# Single-residue swaps in a nanobody designed against an ArsR-type protein

The target was an ArsR-type helix-turn-helix domain-containing protein from Rhodobacterales. Its binding site combined helices bearing acidic and hydrophobic side chains with neighboring strands and loops.

Target sequence: MKHESHSPEDVDVFASQFAALGSEHRLSVLRTLVRAGPEGLSIGALGERCGITGSTLTHHMKILAAAGLVTQEKQGRSIICVAAEMDVMRALSDYLLSECCADCPTEKDADHG

Starting nanobody (VHH) sequence: EVQLVESGGGLVQPGRSLTLSCAASGFSFFLRPSGWYRQAPGKQRELVAAIGQRQTRYIDSVRGRFTISRDNAKNSIYLQMNSLRPEDTALYYCARGKIADIYDDDYDYWGQGTQVTVSS

Structure prediction before any mutation:
């Protein structure tokens, strides 16, 4: 049973995603795909850009895909790798940042405007 | 808490169209696979369509007639059903998938269903 699942957040998804990004290789792979944009990269081109060998790259792509951070699509004879949509990336980062100081005990400096 | 509320079912004649909607609260559809299942009387529940981050999946009997879609701003998924046939008659369920891909039949939350009846 969920202990406190009344918020709209998806903590189990975010936990899986942060775990998947706990690797320098996987951070590099994801960032490379983010920079490539929605058209993505073939797995060969991705490997060239991030400097990671074929079997190692395949392994990291599986971990990232299981966390929902990338997808792989067969297009003809090629497999095209694409980063998750920006809304997914934004939701992950916003989970950590969006309620900054919500429980912070502040007095006269709560209103800077 | 997680809730899924289907709507849009009804009685329609063969060849007509119907749009099912499913609104979610307590989680975000765009972060997970989701889909539509149906169950006809006396039959097992079966997948109809699933949607993931950039992928969709359909059973063969509805391919080309049904379209699944997601509206992230409304936190809703839809099933556009065209060219309806009597064999499409069923109770249609919206379902939330775990963080696996759309080919994993591991769904953990279900709506109560909306009835679709195709009859002359």

Residues were numbered sequentially along each chain, without an antibody numbering scheme. The starting nanobody met the target's helices through CDR1, and its strands and an adjoining loop through CDR2. Each variant was compared with the baseline, the best design up to that point. All structures and changes in binding were predicted computationally, and none was measured experimentally.

## 1. S28L

Ser28 in CDR1 hydrogen-bonded to target Asp10 through both its backbone and its side chain. Swapping it for leucine improved predicted binding, and S28L entered the baseline. Leu28 kept only the backbone bond, but in the nanobody framework Arg70 gained a salt bridge with target Glu85, and Asn72 gained hydrogen bonds to target Glu85 and Asp87. These distant gains may have outweighed the loss of the hydroxyl group.

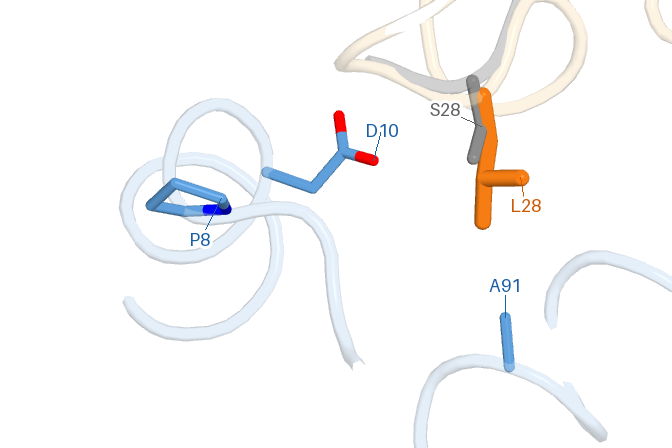
S28L near target Pro8, Asp10 and Ala91, with the old side chain in gray, the new one in orange and target residues in blue. The close-ups each come from a single predicted structure, whose polar contacts are dashed; the text counts only contacts that most of the models share.

## 2. F29L

This swap replaced Phe29, a CDR1 residue with no persistent target contact. Predicted binding was improved, and F29L was carried forward. Leu29 also made no lasting contact, while its neighbor Leu28 now rested against target Asp10 and nanobody Arg32 lost its salt bridge with target Asp12. The benefit was probably indirect, perhaps arising from a change in how the loop sat.

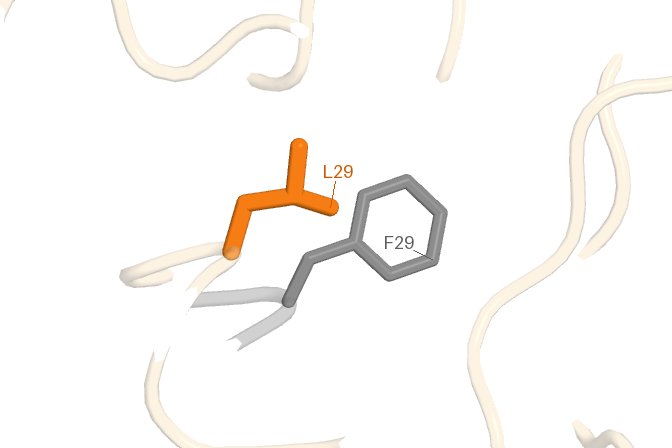
F29L, with no target residue near enough to be shown.

## 3. L31V

In the baseline, Leu31 of CDR1 lay against target Asp10, Val13, Phe14 and Val88. With valine in its place, predicted binding was reduced, so leucine stayed. Val31 retained only the contact with Val13. Valine is also hydrophobic, but it is shorter and branches nearer the backbone, which probably left it unable to span this patch.

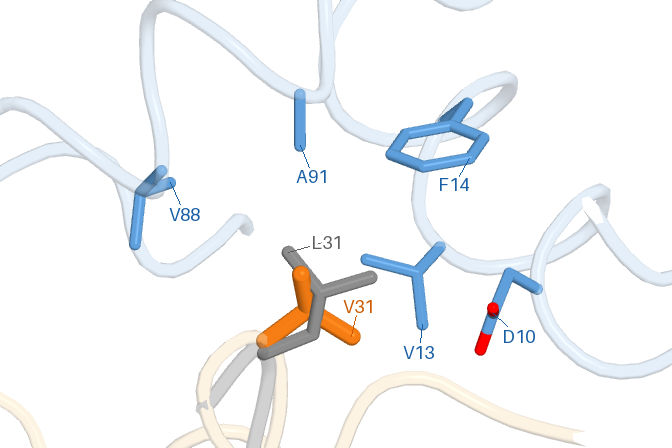
L31V among target Asp10, Val13, Phe14, Val88 and Ala91.

## 4. L31R

Arginine was next substituted for the same leucine, which faced the acidic Asp10 and the nonpolar Val13, Phe14 and Val88 of the target. Predicted binding was greatly reduced, and the swap was dropped. The variant could not be placed on the target with confidence, leaving its contacts unknown. A long, charged side chain was presumably hard to accommodate in this largely hydrophobic patch, even with an aspartate nearby.

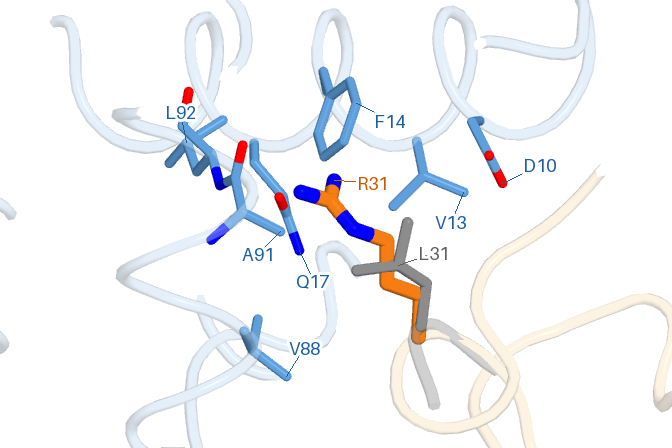
L31R superimposed on the baseline pose, near target Asp10, Val13, Phe14, Gln17 and Val88.

## 5. L28R

Leu28 of CDR1, which leaned on target Asp10 and hydrogen-bonded to it through the backbone, was changed to arginine. This left predicted binding essentially unchanged, and the baseline kept Leu28. Arg28 preserved both interactions and added a salt bridge with Asp10. The cost of stripping water from the charged groups may have offset their attraction.

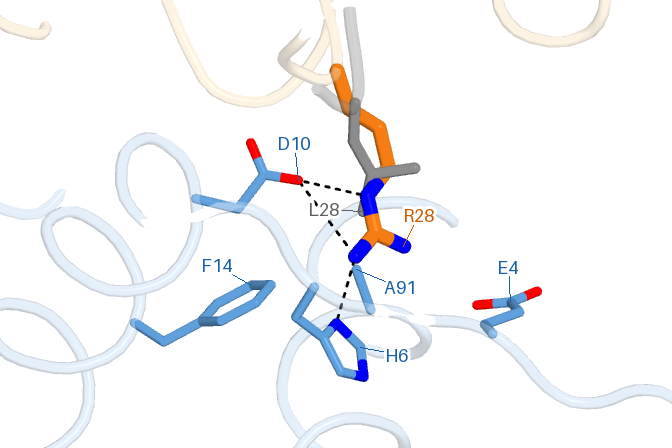
L28R with target Glu4, His6, Asp10, Phe14 and Ala91.

## 6. G52W

Gly52 in CDR2 only grazed target Glu85. Tryptophan at this position improved predicted binding, and G52W joined S28L and F29L in the baseline. Trp52 packed against target Gly68. Alongside it, nanobody Gln53 shifted its packing from target Glu85 to Thr71, and nanobody Arg54 lost contact with target Val82. Because glycine leaves its backbone exposed, Gly68 plausibly offered a good surface for the flat indole ring.

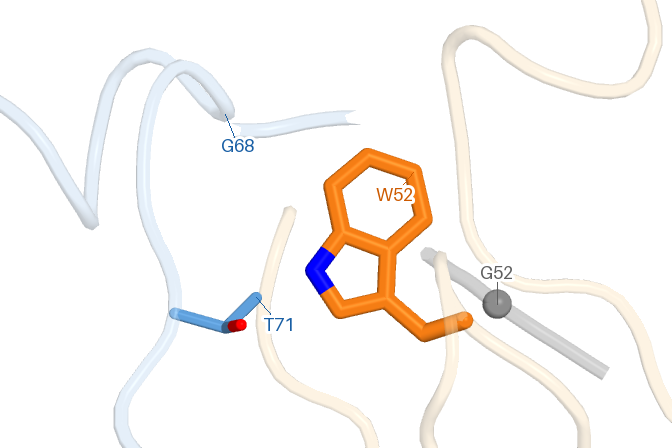
G52W beside target Gly68 and Thr71.

## 7. W52N

The newly introduced Trp52, resting on target Gly68, was exchanged for asparagine. The variant showed reduced predicted binding and was set aside. Asn52 merely brushed target Thr71, suggesting that a small polar amide could not cover the surface reached by the ring.

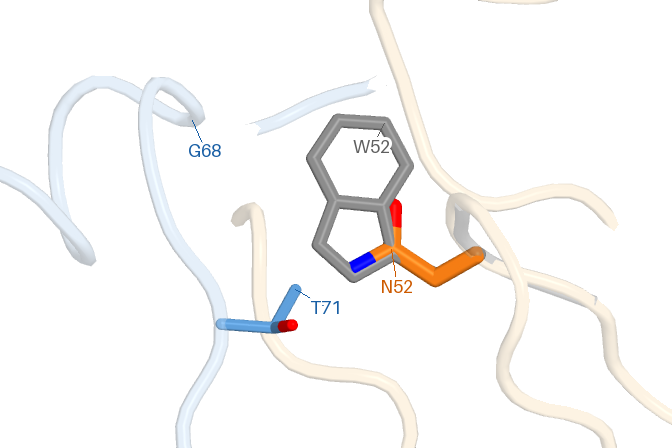
W52N beside target Gly68 and Thr71.

## 8. Q53W

Gln53 in CDR2 contacted target Thr71 and Ala84 and hydrogen-bonded to the backbone of Glu85. When it became tryptophan, predicted binding was sharply reduced, so glutamine was retained. Trp53 spread across target Leu69, Val70, Thr71, Ala83 and Ala84 but lacked the bond to Glu85. Nanobody Arg54 gained a hydrogen bond to the target's Pro38 backbone and a salt bridge with its Glu73, whereas nanobody Gln55 lost its bond to the target's Gln72 backbone. The bulky ring apparently rearranged CDR2 at a cost that the added contacts did not repay.

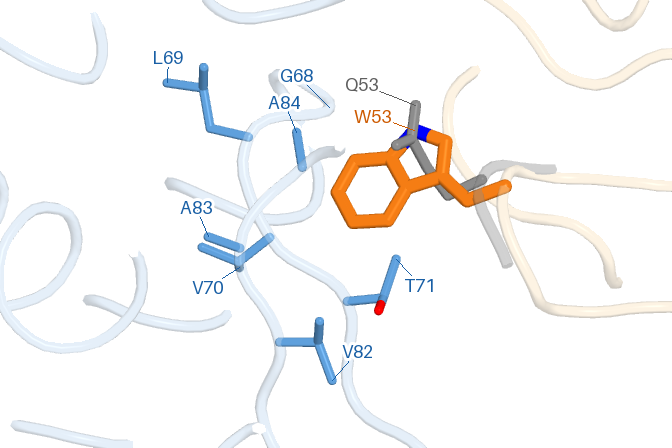
Q53W with target Gly68 to Thr71 and Val82 to Ala84.

## 9. G26L

Leucine was introduced at Gly26, a CDR1 residue whose backbone hydrogen-bonded to target Ser7. Predicted binding was about the same, and the swap was not adopted. The bond to Ser7 persisted, consistent with an interaction that needed no particular side chain. Nanobody Arg32 lost its salt bridge with target Glu9 and its hydrogen bond to that residue's backbone, without an evident penalty.

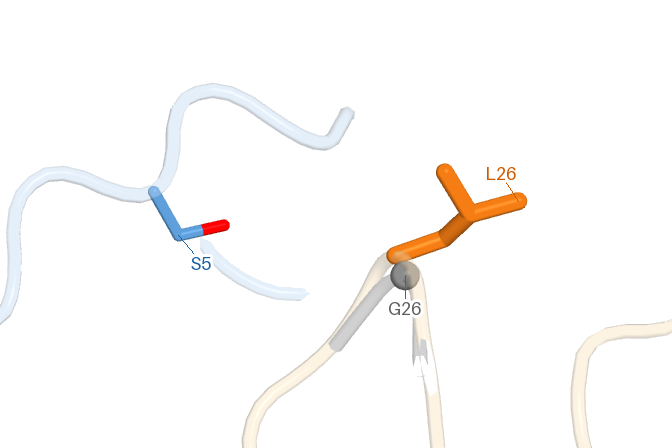
G26L near target Ser5.

## 10. L31N

This variant placed asparagine at Leu31, the CDR1 residue lying against target Asp10, Val13, Phe14 and Val88. No appreciable change in predicted binding followed, and Leu31 remained. Asn31 still touched Val13 and formed a hydrogen bond to Asp10, which may have compensated for the lost packing. Unlike valine or arginine, asparagine resembles leucine in length and branching, so shape may have mattered more here than hydrophobicity alone.

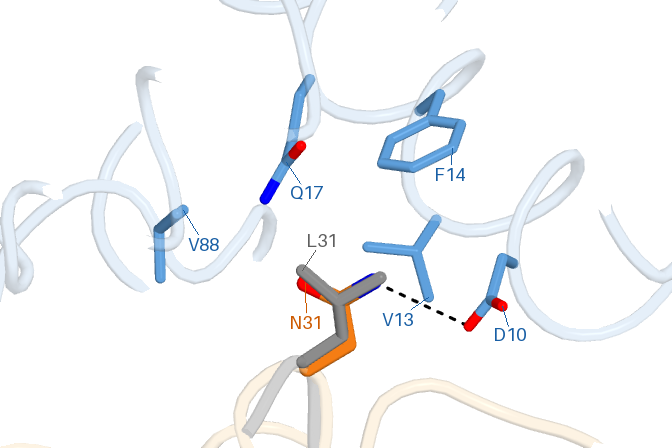
L31N among target Asp10, Val13, Phe14, Gln17 and Val88.

## 11. W52T

Threonine replaced Trp52, the CDR2 residue covering target Gly68. Predicted binding was strongly reduced, and the baseline stood. Thr52 had no stable contact with the target. Nanobody Gln53 moved from target Thr71 back to Glu85, nanobody Arg54 picked up target Pro38 and Glu73, and nanobody Arg32 lost its bonds to target Glu9. As with asparagine, removal of the broad ring was the likely cause, although the contacts did not clearly explain the larger penalty.

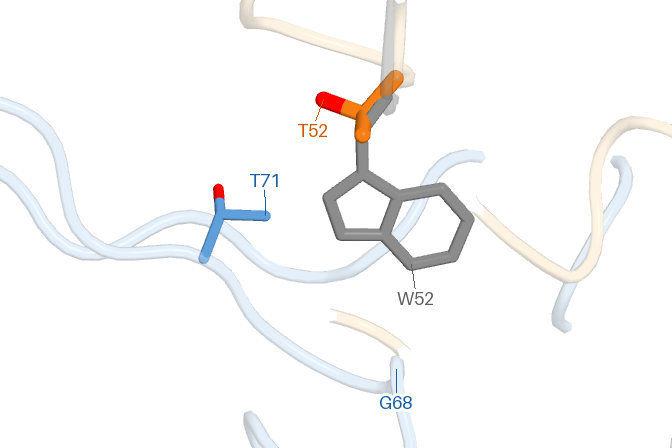
W52T beside target Gly68 and Thr71.

## 12. F30R

Phe30 in CDR1 sat on a target helix at Asp87, Val88 and Ala91. The swap to arginine reduced predicted binding and was not kept. Arg30 contacted Asp87 and hydrogen-bonded to its backbone, but no longer packed against Val88 or Ala91. Nanobody Leu31 also lost target Val88, and framework Asn72 lost its bond to target Glu85. Despite the aspartate, this helix face seemed better suited to a ring covering its nonpolar residues.

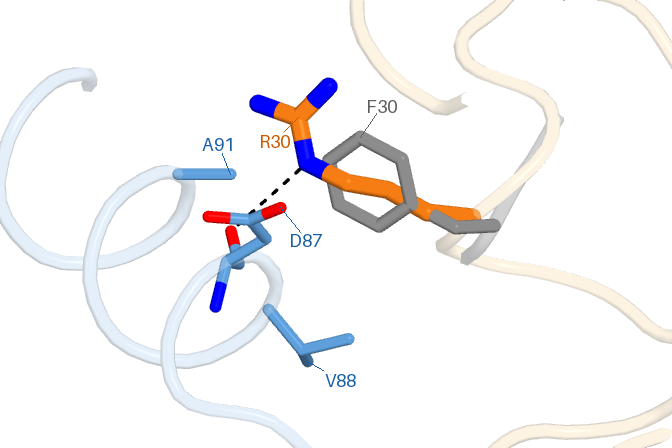
F30R facing target Asp87, Val88 and Ala91.

## 13. F30Y

A swap to tyrosine added a hydroxyl group to the Phe30 ring, which touched target Asp87, Val88 and Ala91. Predicted binding was effectively unchanged, so phenylalanine stayed. Tyr30 maintained the contacts with Asp87 and Val88, though not with Ala91. Keeping the aromatic ring probably preserved most of the useful packing.

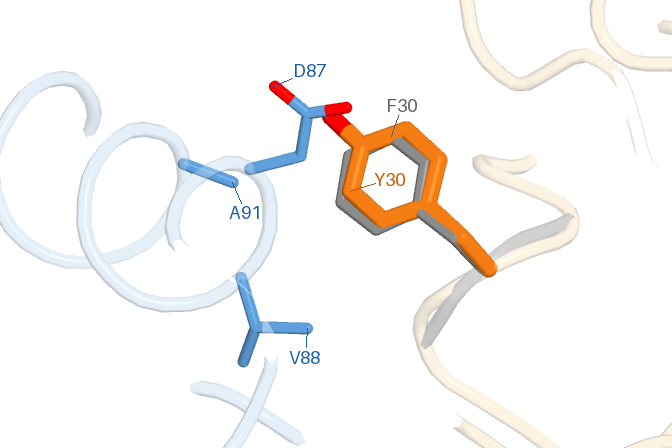
F30Y facing target Asp87, Val88 and Ala91.

## 14. F27N

Phe27 of CDR1 made only glancing contact with target Ser7 and Asp10. With asparagine there, predicted binding remained similar, and the baseline was retained. Asn27 only skimmed Asp10. Nanobody Leu28 and Gln55 lost packing against target Asp10 and Thr71, respectively, and nanobody Arg32 lost its hydrogen bond to the target's Glu9 backbone. Both the ring and these contacts appeared dispensable in this setting.

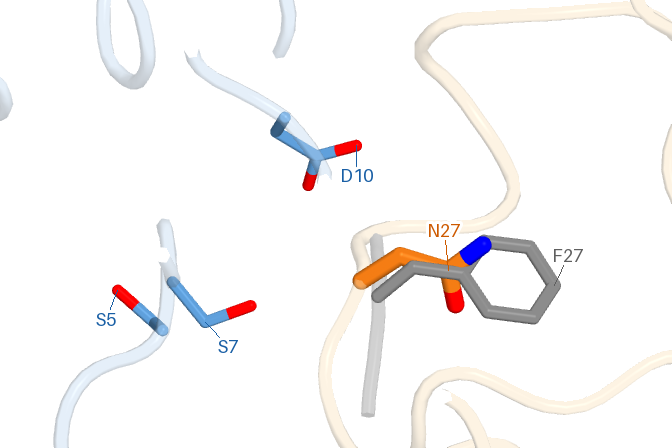
F27N near target Ser5, Ser7 and Asp10.

## 15. Q53F

Phenylalanine was substituted for Gln53, which touched target Thr71 and Ala84 and bonded to the Glu85 backbone. The result was reduced predicted binding, and the variant was discarded. Phe53 lay against target Gly68, Val70, Thr71 and Ala84. Nanobody Arg54 again engaged the target's Pro38 backbone and Glu73, while nanobody Gln55 lost contact with target Thr71. Both aromatic swaps at position 53 removed the hydrogen bond to Glu85, suggesting that wider packing was a poor substitute for the glutamine amide.

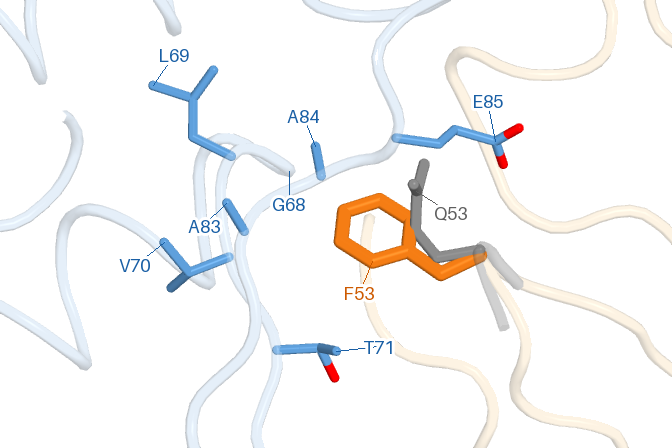
Q53F with target Gly68 to Thr71 and Ala83 to Glu85.

## 16. Q55L

Gln55 in CDR2 lay along target Thr71 and Glu73 and hydrogen-bonded to the backbone of Gln72. Replacing it with leucine left predicted binding roughly unchanged, and Gln55 was kept. Leu55 retained the packing without the hydrogen bond. Contact with the strand therefore seemed sufficient at this position.

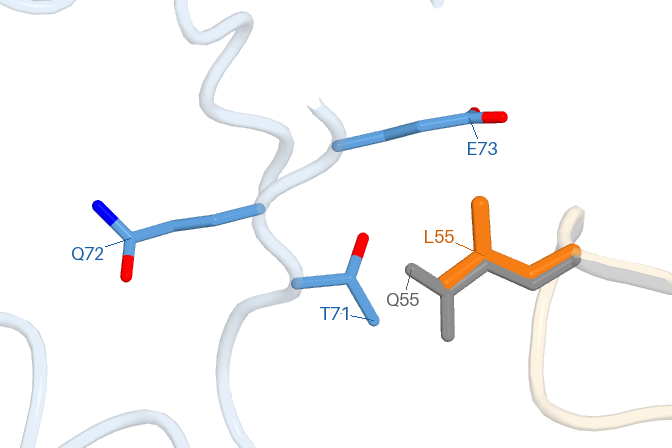
Q55L alongside target Thr71, Gln72 and Glu73.

## Final design and preferences of the target

The best design overall was S28L+F29L+G52W. Its predicted binding was greatly improved over that of the starting nanobody, and its interface was modelled with confidence.

Final sequence: EVQLVESGGGLVQPGRSLTLSCAASGFLLFLRPSGWYRQAPGKQRELVAAIWQRQTRYIDSVRGRFTISRDNAKNSIYLQMNSLRPEDTALYYCARGKIADIYDDDYDYWGQGTQVTVSS

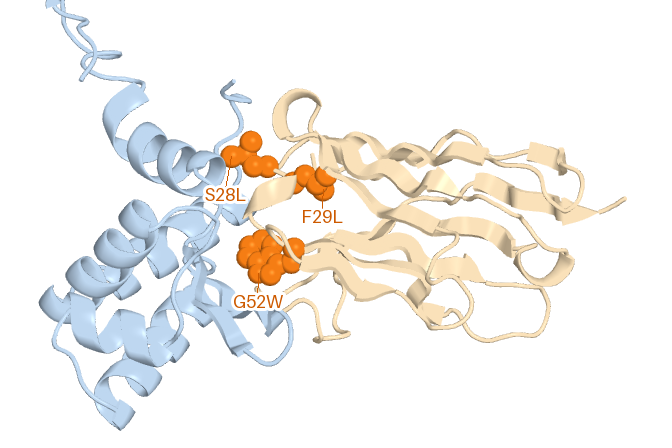
The final complex, with the target in pale blue, the nanobody in pale orange and the S28L+F29L+G52W side chains as orange spheres.

In the final model, the target's acidic residues found polar partners across the nanobody. Target Glu9 paired with Arg32 of CDR1 and with Arg96 and Tyr109 of CDR3. Target Glu85 met framework Arg70 and Asn72, and the latter also bonded to target Asp87. None of these nanobody positions was swapped, so their importance remained untested.

Among the tested positions, 30, 31, 52 and 53 appeared to carry the interface. In CDR1, the predictions favored an aromatic ring at 30 over target Asp87 and Val88, and an uncharged, leucine-shaped side chain at 31 beside target Asp10 and Val13. In CDR2, they favored tryptophan at 52 against target Gly68, and glutamine at 53 to reach the backbone of target Glu85. Leucine was preferred to the starting residues at 28 and 29, possibly for indirect reasons, with arginine serving about as well at 28. Positions 26, 27 and 55 each tolerated the one swap tried.

The predictions disfavored arginine at 30 or 31, the shorter valine at 31, small polar residues at 52 and bulky aromatics at 53, even where such swaps created new contacts.